# Side-chain swaps in an antibody Fv against a Spirochaetaceae nucleotidyltransferase domain

The target is a nucleotidyltransferase domain-containing protein from a Spirochaetaceae bacterium: MNWTAEDTREVAQRRLKKEAVRAAALEQRRSAAHEHAAKLAQEIGAADTTVRRIWGFGSVFDRRLRFREGSDIDLAVEGGSIVAWKMSQQSDWKIDWVELEEQDDSMLRSVQSAGVVLYER

The starting binder is an antibody Fv: VH: QVQLQQPGAELVRPGASVKLSCKASGYTFTSRLVNWFKQRPDQGLEWIGRINTILDVIHYNQKFKDKAILTVDRSSSTAYMQLSSLTSEDSAVYYCTRRGNPSPSKKYKEYWGQGTSVTVSS VL: DVVMTQTPLSLPVSLGDQASISCRSSQTFVNSNGDMYLHWYLQKPGQSPKLLIYKVSNRASGVPDRFSGSGSGTDFTLKISRVEAEDLGVYFCSQKFPYLETFGGGTKLEIK

Predicted structure:
Amino acid sequence: MNWTAEDTREVAQRRLKKEAVRAAALEQRRSAAHEHAAKLAQEIGAADTTVRRIWGFGSVFDRRLRFREGSDIDLAVEGGSIVAWKMSQQSDWKIDWVELEEQDDSMLRSVQSAGVVLYER
Amino acid sequence: QVQLQQPGAELVRPGASVKLSCKASGYTFTSRLVNWFKQRPDQGLEWIGRINTILDVIHYNQKFKDKAILTVDRSSSTAYMQLSSLTSEDSAVYYCTRRGNPSPSKKYKEYWGQGTSVTVSS
Amino acid sequence: DVVMTQTPLSLPVSLGDQASISCRSSQTFVNSNGDMYLHWYLQKPGQSPKLLIYKVSNRASGVPDRFSGSGSGTDFTLKISRVEAEDLGVYFCSQKFPYLETFGGGTKLEIK
Repeated sequence: MNWTAEDTREVAQRRLKKEAVRAAALEQRRSAAHEHAAKLAQEIGAADTTVRRIWGFGSVFDRRLRFREGSDIDLAVEGGSIVAWKMSQQSDWKIDWVELEEQDDSMLRSVQSAGVVLYER
Repeated sequence: QVQLQQPGAELVRPGASVKLSCKASGYTFTSRLVNWFKQRPDQGLEWIGRINTILDVIHYNQKFKDKAILTVDRSSSTAYMQLSSLTSEDSAVYYCTRRGNPSPSKKYKEYWGQGTSVTVSS
Repeated sequence: DVVMTQTPLSLPVSLGDQASISCRSSQTFVNSNGDMYLHWYLQKPGQSPKLLIYKVSNRASGVPDRFSGSGSGTDFTLKISRVEAEDLGVYFCSQKFPYLETFGGGTKLEIK
């Protein structure tokens, strides 16, 4: 069986189509994560009056970062209590819960500059 | 070298209040968090709460939220804990801690005060 | 409610023995950096607690290498490979969770 230039192009096109399907599935997953996080943040803020603000950050909320199938939802929280944290842990998604009061200035600036406000009291 | 200065003892009456101090000295204060702990005789340690010295955000153990009030005075590098409506159950040693050098290249450090022994006695 | 259960309550040893102290948490937490803030302390009479091991397995400054920490999930262990007289006292584990710090009840390491 001899490979032609046409055969090589067909293999390349098939590979590109598979990559496009996978990329679309990842984008649908990112969008679902974003929507879930936004709804969860509102629910947490309503239930725990000590929450001042919740940001989404990381690959779900920053398109410059690589989003992968195993990516977490990153939430940074100003204020809060064990109630807010326990609510987040009931999610089917893996939630990385970041207490802003515990972070250094570099992390705080990164969240404030690149994060998306999901809840604000 | 960092030292956390706490008064050694406080003798107080039931029903009164006391304000315990925790002053940092001998090092540039870089930690944003001050934690407070209670240790009764023959018992382990209980976390009372923490205060962020920059954001003025306070987190209490729910057990202590009606007992303790945490404050800070940044100008003197002093944290305070006020205990109210004292009973014999409040007789304990109270520790403050400050954590950390913020440099990621240095090992984690904790600084403990020597503790204030509070005795509630009629 | 998060409970730290520490065993044994009292651990009598002879000098030179290996000692092993267990700490179990009712709940696990790993922060965004992958760290678990599980610490071990030694408290001698009349003194404040002294940090021995931080983040499960890291020895604090000045702590001899005969002390080692290990564990994952909810189960953690402090080992002393050869007990010396200066190691006697009460050992506490602690874990920092979001908005909560919890201590084990303590283990008294004492001479038989």

Binder residues are marked HC (heavy chain) or LC (light chain) and numbered sequentially along each chain, not by an antibody scheme. All structures and binding effects here are computed, and none has been checked by experiment.

The site has an acidic side and an aromatic side. On the first, HC R50 forms salt bridges with target E99 and E102, LC K96 also pairs with E102, and CDR-H2 gathers around target E101. On the second, LC F29 and LC P98 lean on target W85, while LC Y99 lies along the target's G79–I82 stretch and reaches W85, W97 and E99.

## 1. HC I54R, HC P102T and HC K109E

The triple mutant ranks higher than the starting design and becomes the current lead. HC I54, in CDR-H2, has no stable contact, whereas arginine there forms a salt bridge with target D105. Both CDR-H3 positions stay clear of the target before and after, and LC P98 gains packing against target W97.

A long, positive side chain suits this acidic surface, so the salt bridge is the likeliest explanation. The swaps arrive together, however, and indirect effects from CDR-H3 cannot be excluded.

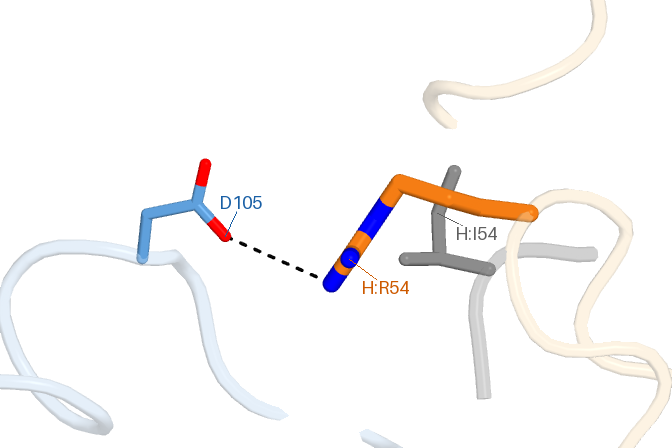
HC I54R beside target D105, with the old side chain in gray, the new one in orange and target residues in blue. Dashes in these pictures mark polar contacts in a single prediction; the text counts only contacts that most of the models share.

## 2. HC I58V, LC V30Q and LC Y99M

Predicted affinity is far lower, and the current lead stays. The mutant has no reliable pose from which to read new contacts. HC I58 and LC V30 have no lasting contacts to lose, but LC Y99 in CDR-L3 hydrogen-bonds to target W97 and the G79 backbone and packs broadly around them. Methionine has neither the flat ring nor the hydroxyl, which makes this swap the main suspect.

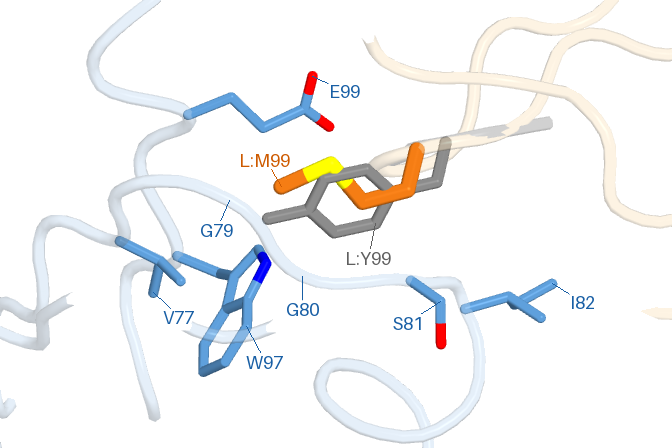
LC Y99M with target V77, G79–I82, W97 and E99.

## 3. HC V57I, HC T102S and LC Y99M

This combination is predicted to destabilize the complex severely and is dropped. Again the binder finds no dependable placement. HC V57I enlarges a side chain resting on target E101, while HC T102S alters one outside the interface. The swap shared with mutant 2 is LC Y99M, which strengthens the inference that the tyrosine holds the pose.

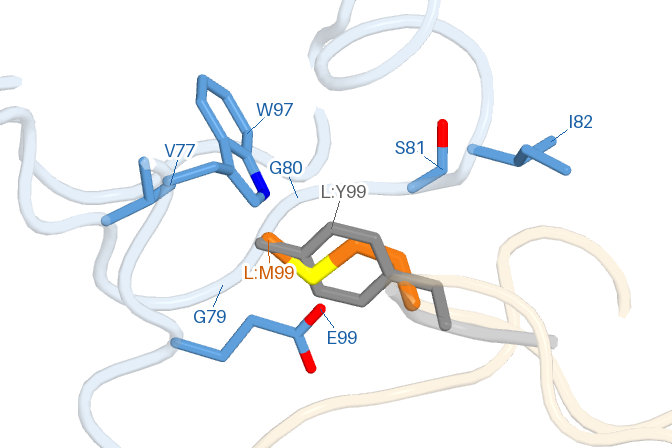
LC Y99M among target V77, G79–I82, W97 and E99.

## 4. HC R50L, HC V57F and LC Y99L

The mutant ranks far lower, leaving the current lead in place. Leucine at HC 50 cannot reproduce arginine's salt bridges to target E99 and E102, and leucine at LC 99 cannot supply tyrosine's side-chain hydrogen bonds. HC V57F also adds bulk next to target E101. With the pose too uncertain to interpret, the loss cannot be divided among the swaps.

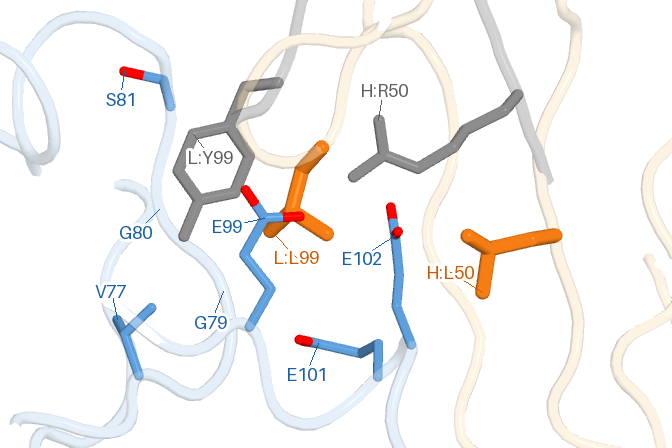
LC Y99L and HC R50L with target V77, G79–S81, E99, E101 and E102.

## 5. LC Q27E

Predicted affinity is essentially unchanged, and the swap is not kept. LC Q27 in CDR-L1 only grazes target W85 and K86, while glutamate forms a salt bridge with K86. The pair lies at the rim of the site, where its attraction may only offset the cost of taking both charges partly out of water.

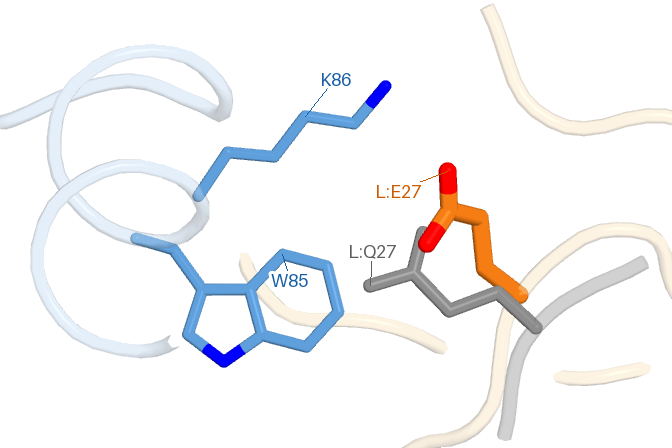
LC Q27E near target W85 and K86.

## 6. HC N52S

The modelled interface improves, and this mutant takes over as the current lead. HC N52 hydrogen-bonds to the backbone of target E101, whereas the smaller serine simply packs against that residue. Its neighbours gain contacts: HC L33 with target E101, HC R54 with target L108, and HC L55 through a backbone hydrogen bond to target R52. CDR-L3 gives up some packing on target G79, W85 and W97.

The smaller side chain probably lets CDR-H2 settle closer, which seems worth more than the lost hydrogen bond.

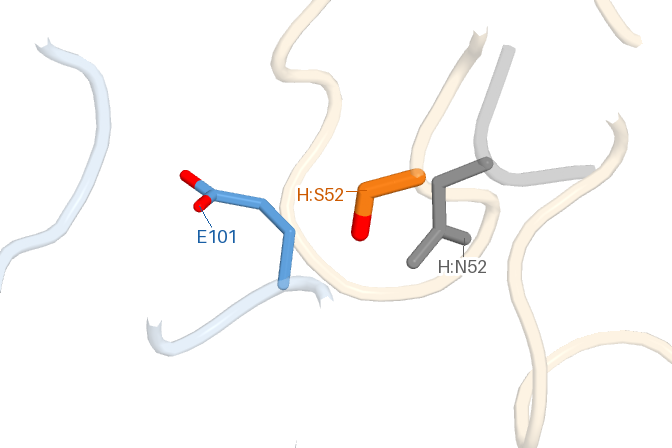
HC N52S against target E101.

## 7. HC S52N, LC F29Y and LC N31D

This mutant is far inferior by the score and is discarded. The restored asparagine only brushes target E101. HC R54 loses target L108, and HC L55 loses its contacts with target R52 and L100. Tyrosine at LC 29 packs on target W85 as phenylalanine does, LC 31 stays out of contact, and CDR-L3 gains some packing.

The loosening of CDR-H2 fits a reversal of mutant 6, although the LC swaps may add to a drop this large.

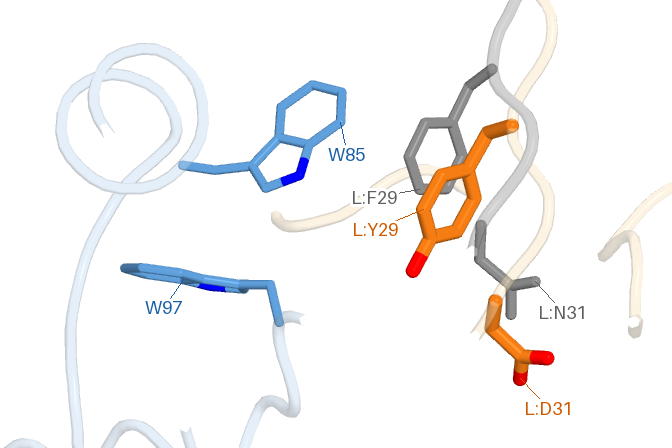
LC F29Y and LC N31D with target W85 and W97.

## 8. HC L33F, HC R54K and HC L55I

The modelled interface deteriorates, so the current lead stands. Phenylalanine at HC 33 keeps leucine's contacts with target E101 and E102, but CDR-H2 loses much of its hold. HC R54 binds target D105, L108 and the backbone of L100 and Q103, while lysine here holds none of them. HC L55 packs on target L100, E101 and L108, yet isoleucine scarcely reaches E101. LC S32 also loses its hydrogen bonds to target K94 and D96.

Isoleucine's branch near the backbone or phenylalanine's bulk could displace the loop, but neither is tested alone.

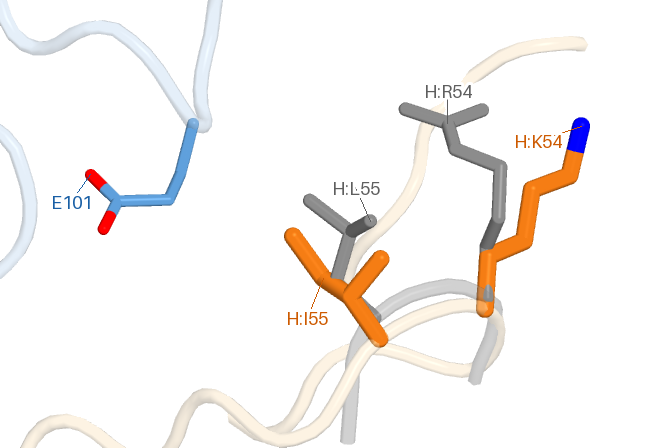
HC L55I and HC R54K near target E101, with the old binder laid onto the new pose.

## 9. LC K96R

The mutant ranks level with the current lead and is not adopted. Arginine preserves lysine's salt bridge to target E102, although LC S32 loses a backbone hydrogen bond to target K94. This CDR-L3 position appears to accept either positive side chain.

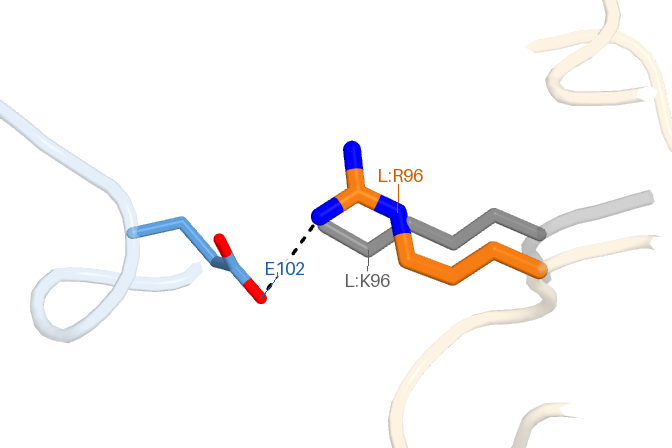
LC K96R beside target E102.

## 10. HC R54K

By the score this swap is neither superior nor inferior, and arginine stays. Lysine retains the salt bridge to target D105 and the packing on L108, but lacks the hydrogen bonds to the backbone of target L100 and Q103. Charge and reach therefore seem to matter more than those bonds. The result also suggests that the loss in mutant 8 involves HC L33F or HC L55I.

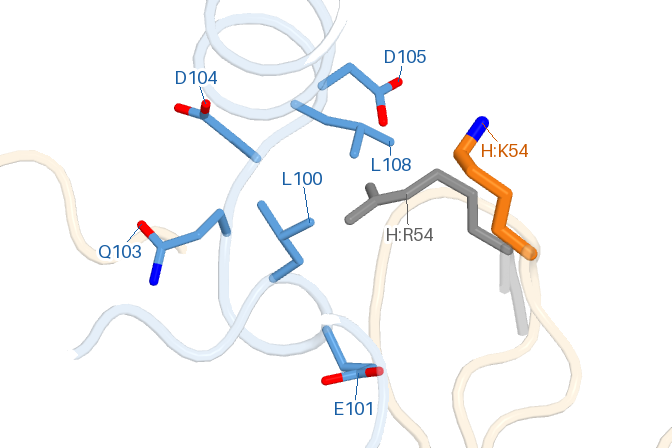
HC R54K with target L100, E101, Q103, D104, D105 and L108.

## 11. HC R50K, HC R54L and LC Y99R

Predicted affinity falls steeply, and the current lead is retained. No trustworthy pose emerges. HC R50K keeps the charge but removes the broad guanidinium group that spans target E99 and E102. HC R54L removes the partner of target D105, and LC Y99R puts a flexible cation where a ring meets the target's tryptophans. Any of these could contribute.

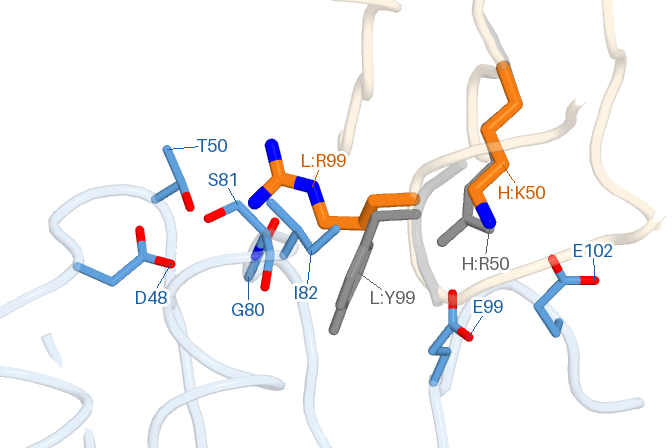
LC Y99R and HC R50K with target D48, T50, G80–I82, E99 and E102, the mutant being laid onto the earlier design's pose.

## 12. HC L33H, HC R54Y and LC S32G

These swaps are predicted to destabilize the complex greatly, and none is carried forward. Histidine at HC 33 still packs on target E102 and hydrogen-bonds to the E101 backbone. Tyrosine at HC 54 keeps target L108 but loses the D105 salt bridge and the bonds to the target backbone. Glycine at LC 32 replaces serine's contacts with target K94 and D96 by a backbone hydrogen bond to D96.

Losing the HC 54 charge is a plausible cause, consistent with lysine being tolerated, but the other swaps may share the blame.

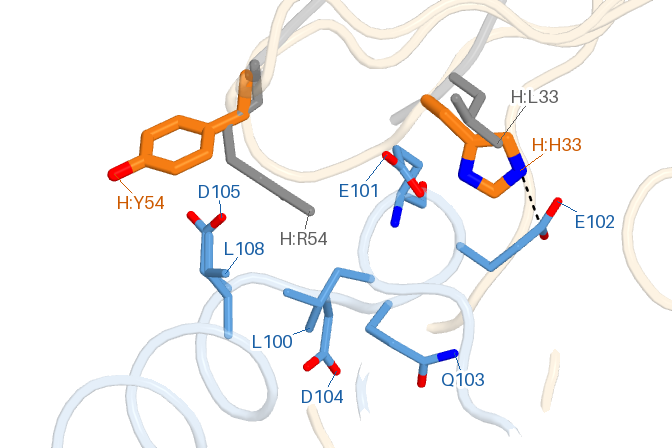
HC R54Y and HC L33H with target L100 through D105 and L108.

## 13. LC S32N, LC P98F and LC Y99N

The mutant ranks much lower than the current lead and is set aside. Asparagine at LC 32 shifts from target K94 and D96 to Q89 and I95. Phenylalanine at LC 98 spreads from target W85 onto V77, S81, W97 and E99, while asparagine at LC 99 touches only S81. HC R50, HC S52 and HC L55 all lose packing.

The new ring occupies much of the tyrosine's surface, but apparently cannot replace its hydrogen bonds or keep the HC seated.

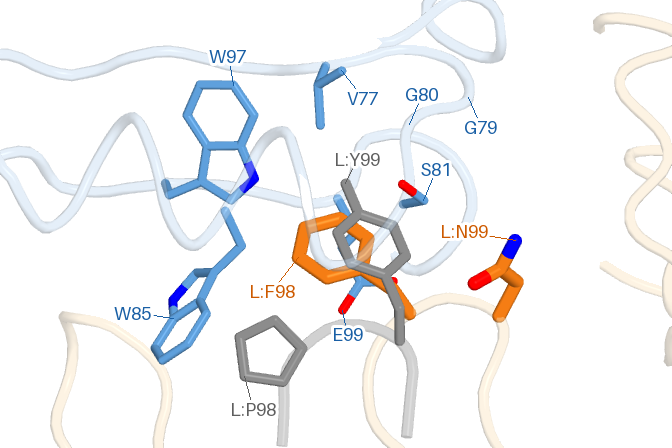
LC Y99N and LC P98F with target V77, G79–S81, W85, W97 and E99.

## 14. LC Y99F

Removing the hydroxyl lowers predicted affinity, so tyrosine is kept. Phenylalanine packs on target G79–S81, W97 and E99, but the hydrogen bonds to G79 and W97 disappear, as does the contact with W85. This single swap shows that the hydroxyl matters in the model. The loss is milder than in the mutants with no ring at LC 99, suggesting that the ring helps too, although those all carry other swaps.

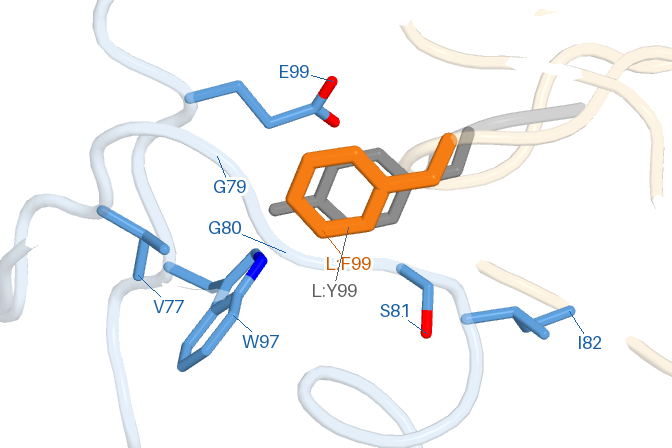
LC Y99F with target V77, G79–I82, W97 and E99.

## 15. HC S31D, HC S105P and LC F97I

The mutant is superior by the score and becomes the current lead. LC F97 has no persistent contact in the previous lead, whereas isoleucine packs on target W85. HC 105 remains away from the target, though proline may stiffen CDR-H3. HC S31D brings a negative charge near target D105, which would normally be unfavorable, and LC S32 loses its backbone bond to target K94.

The added packing may outweigh these costs, but the contacts do not establish which swap is responsible.

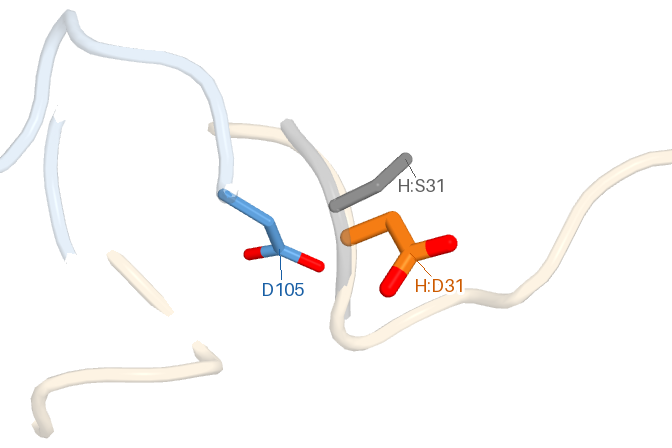
HC S31D near target D105.

## The final design

Mutant 15 is the best design overall, with a confidently modelled interface and far higher predicted affinity than the start. It carries HC S31D, N52S, I54R, P102T, S105P and K109E, together with LC F97I.

Its sequence is: VH: QVQLQQPGAELVRPGASVKLSCKASGYTFTDRLVNWFKQRPDQGLEWIGRISTRLDVIHYNQKFKDKAILTVDRSSSTAYMQLSSLTSEDSAVYYCTRRGNTSPPKKYEEYWGQGTSVTVSS VL: DVVMTQTPLSLPVSLGDQASISCRSSQTFVNSNGDMYLHWYLQKPGQSPKLLIYKVSNRASGVPDRFSGSGSGTDFTLKISRVEAEDLGVYFCSQKIPYLETFGGGTKLEIK

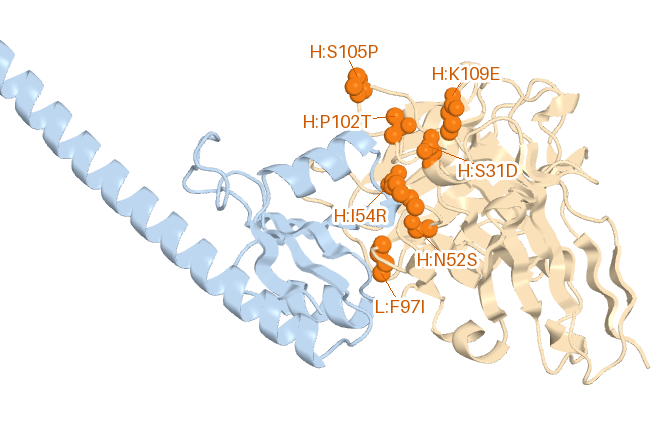
The final complex, with the target in pale blue, the binder in pale orange and side chains that differ from the start as orange spheres.

## What this target wants

The predictions favor tyrosine at LC 99, with its ring against the target's G80–I82 stretch and its hydrogen bonds to G79 and W97 intact. Nearby, nonpolar side chains at LC 29, 97 and 98 cover target W85.

On the acidic side, the models favor positive partners: arginine at HC 50 for target E99, E101 and E102, and either lysine or arginine at LC 96 for E102 and at HC 54 for D105. A small serine at HC 52 appears to let CDR-H2 close around target E101, flanked by leucines at HC 33 and 55.

The changes to avoid are replacing LC Y99 and returning HC 52 to asparagine. Neutralizing HC 50 or 54 and reshaping HC 33 or 55 also look risky, though that evidence comes only from combined swaps. An extra salt bridge to target K86 at the rim brings no predicted gain.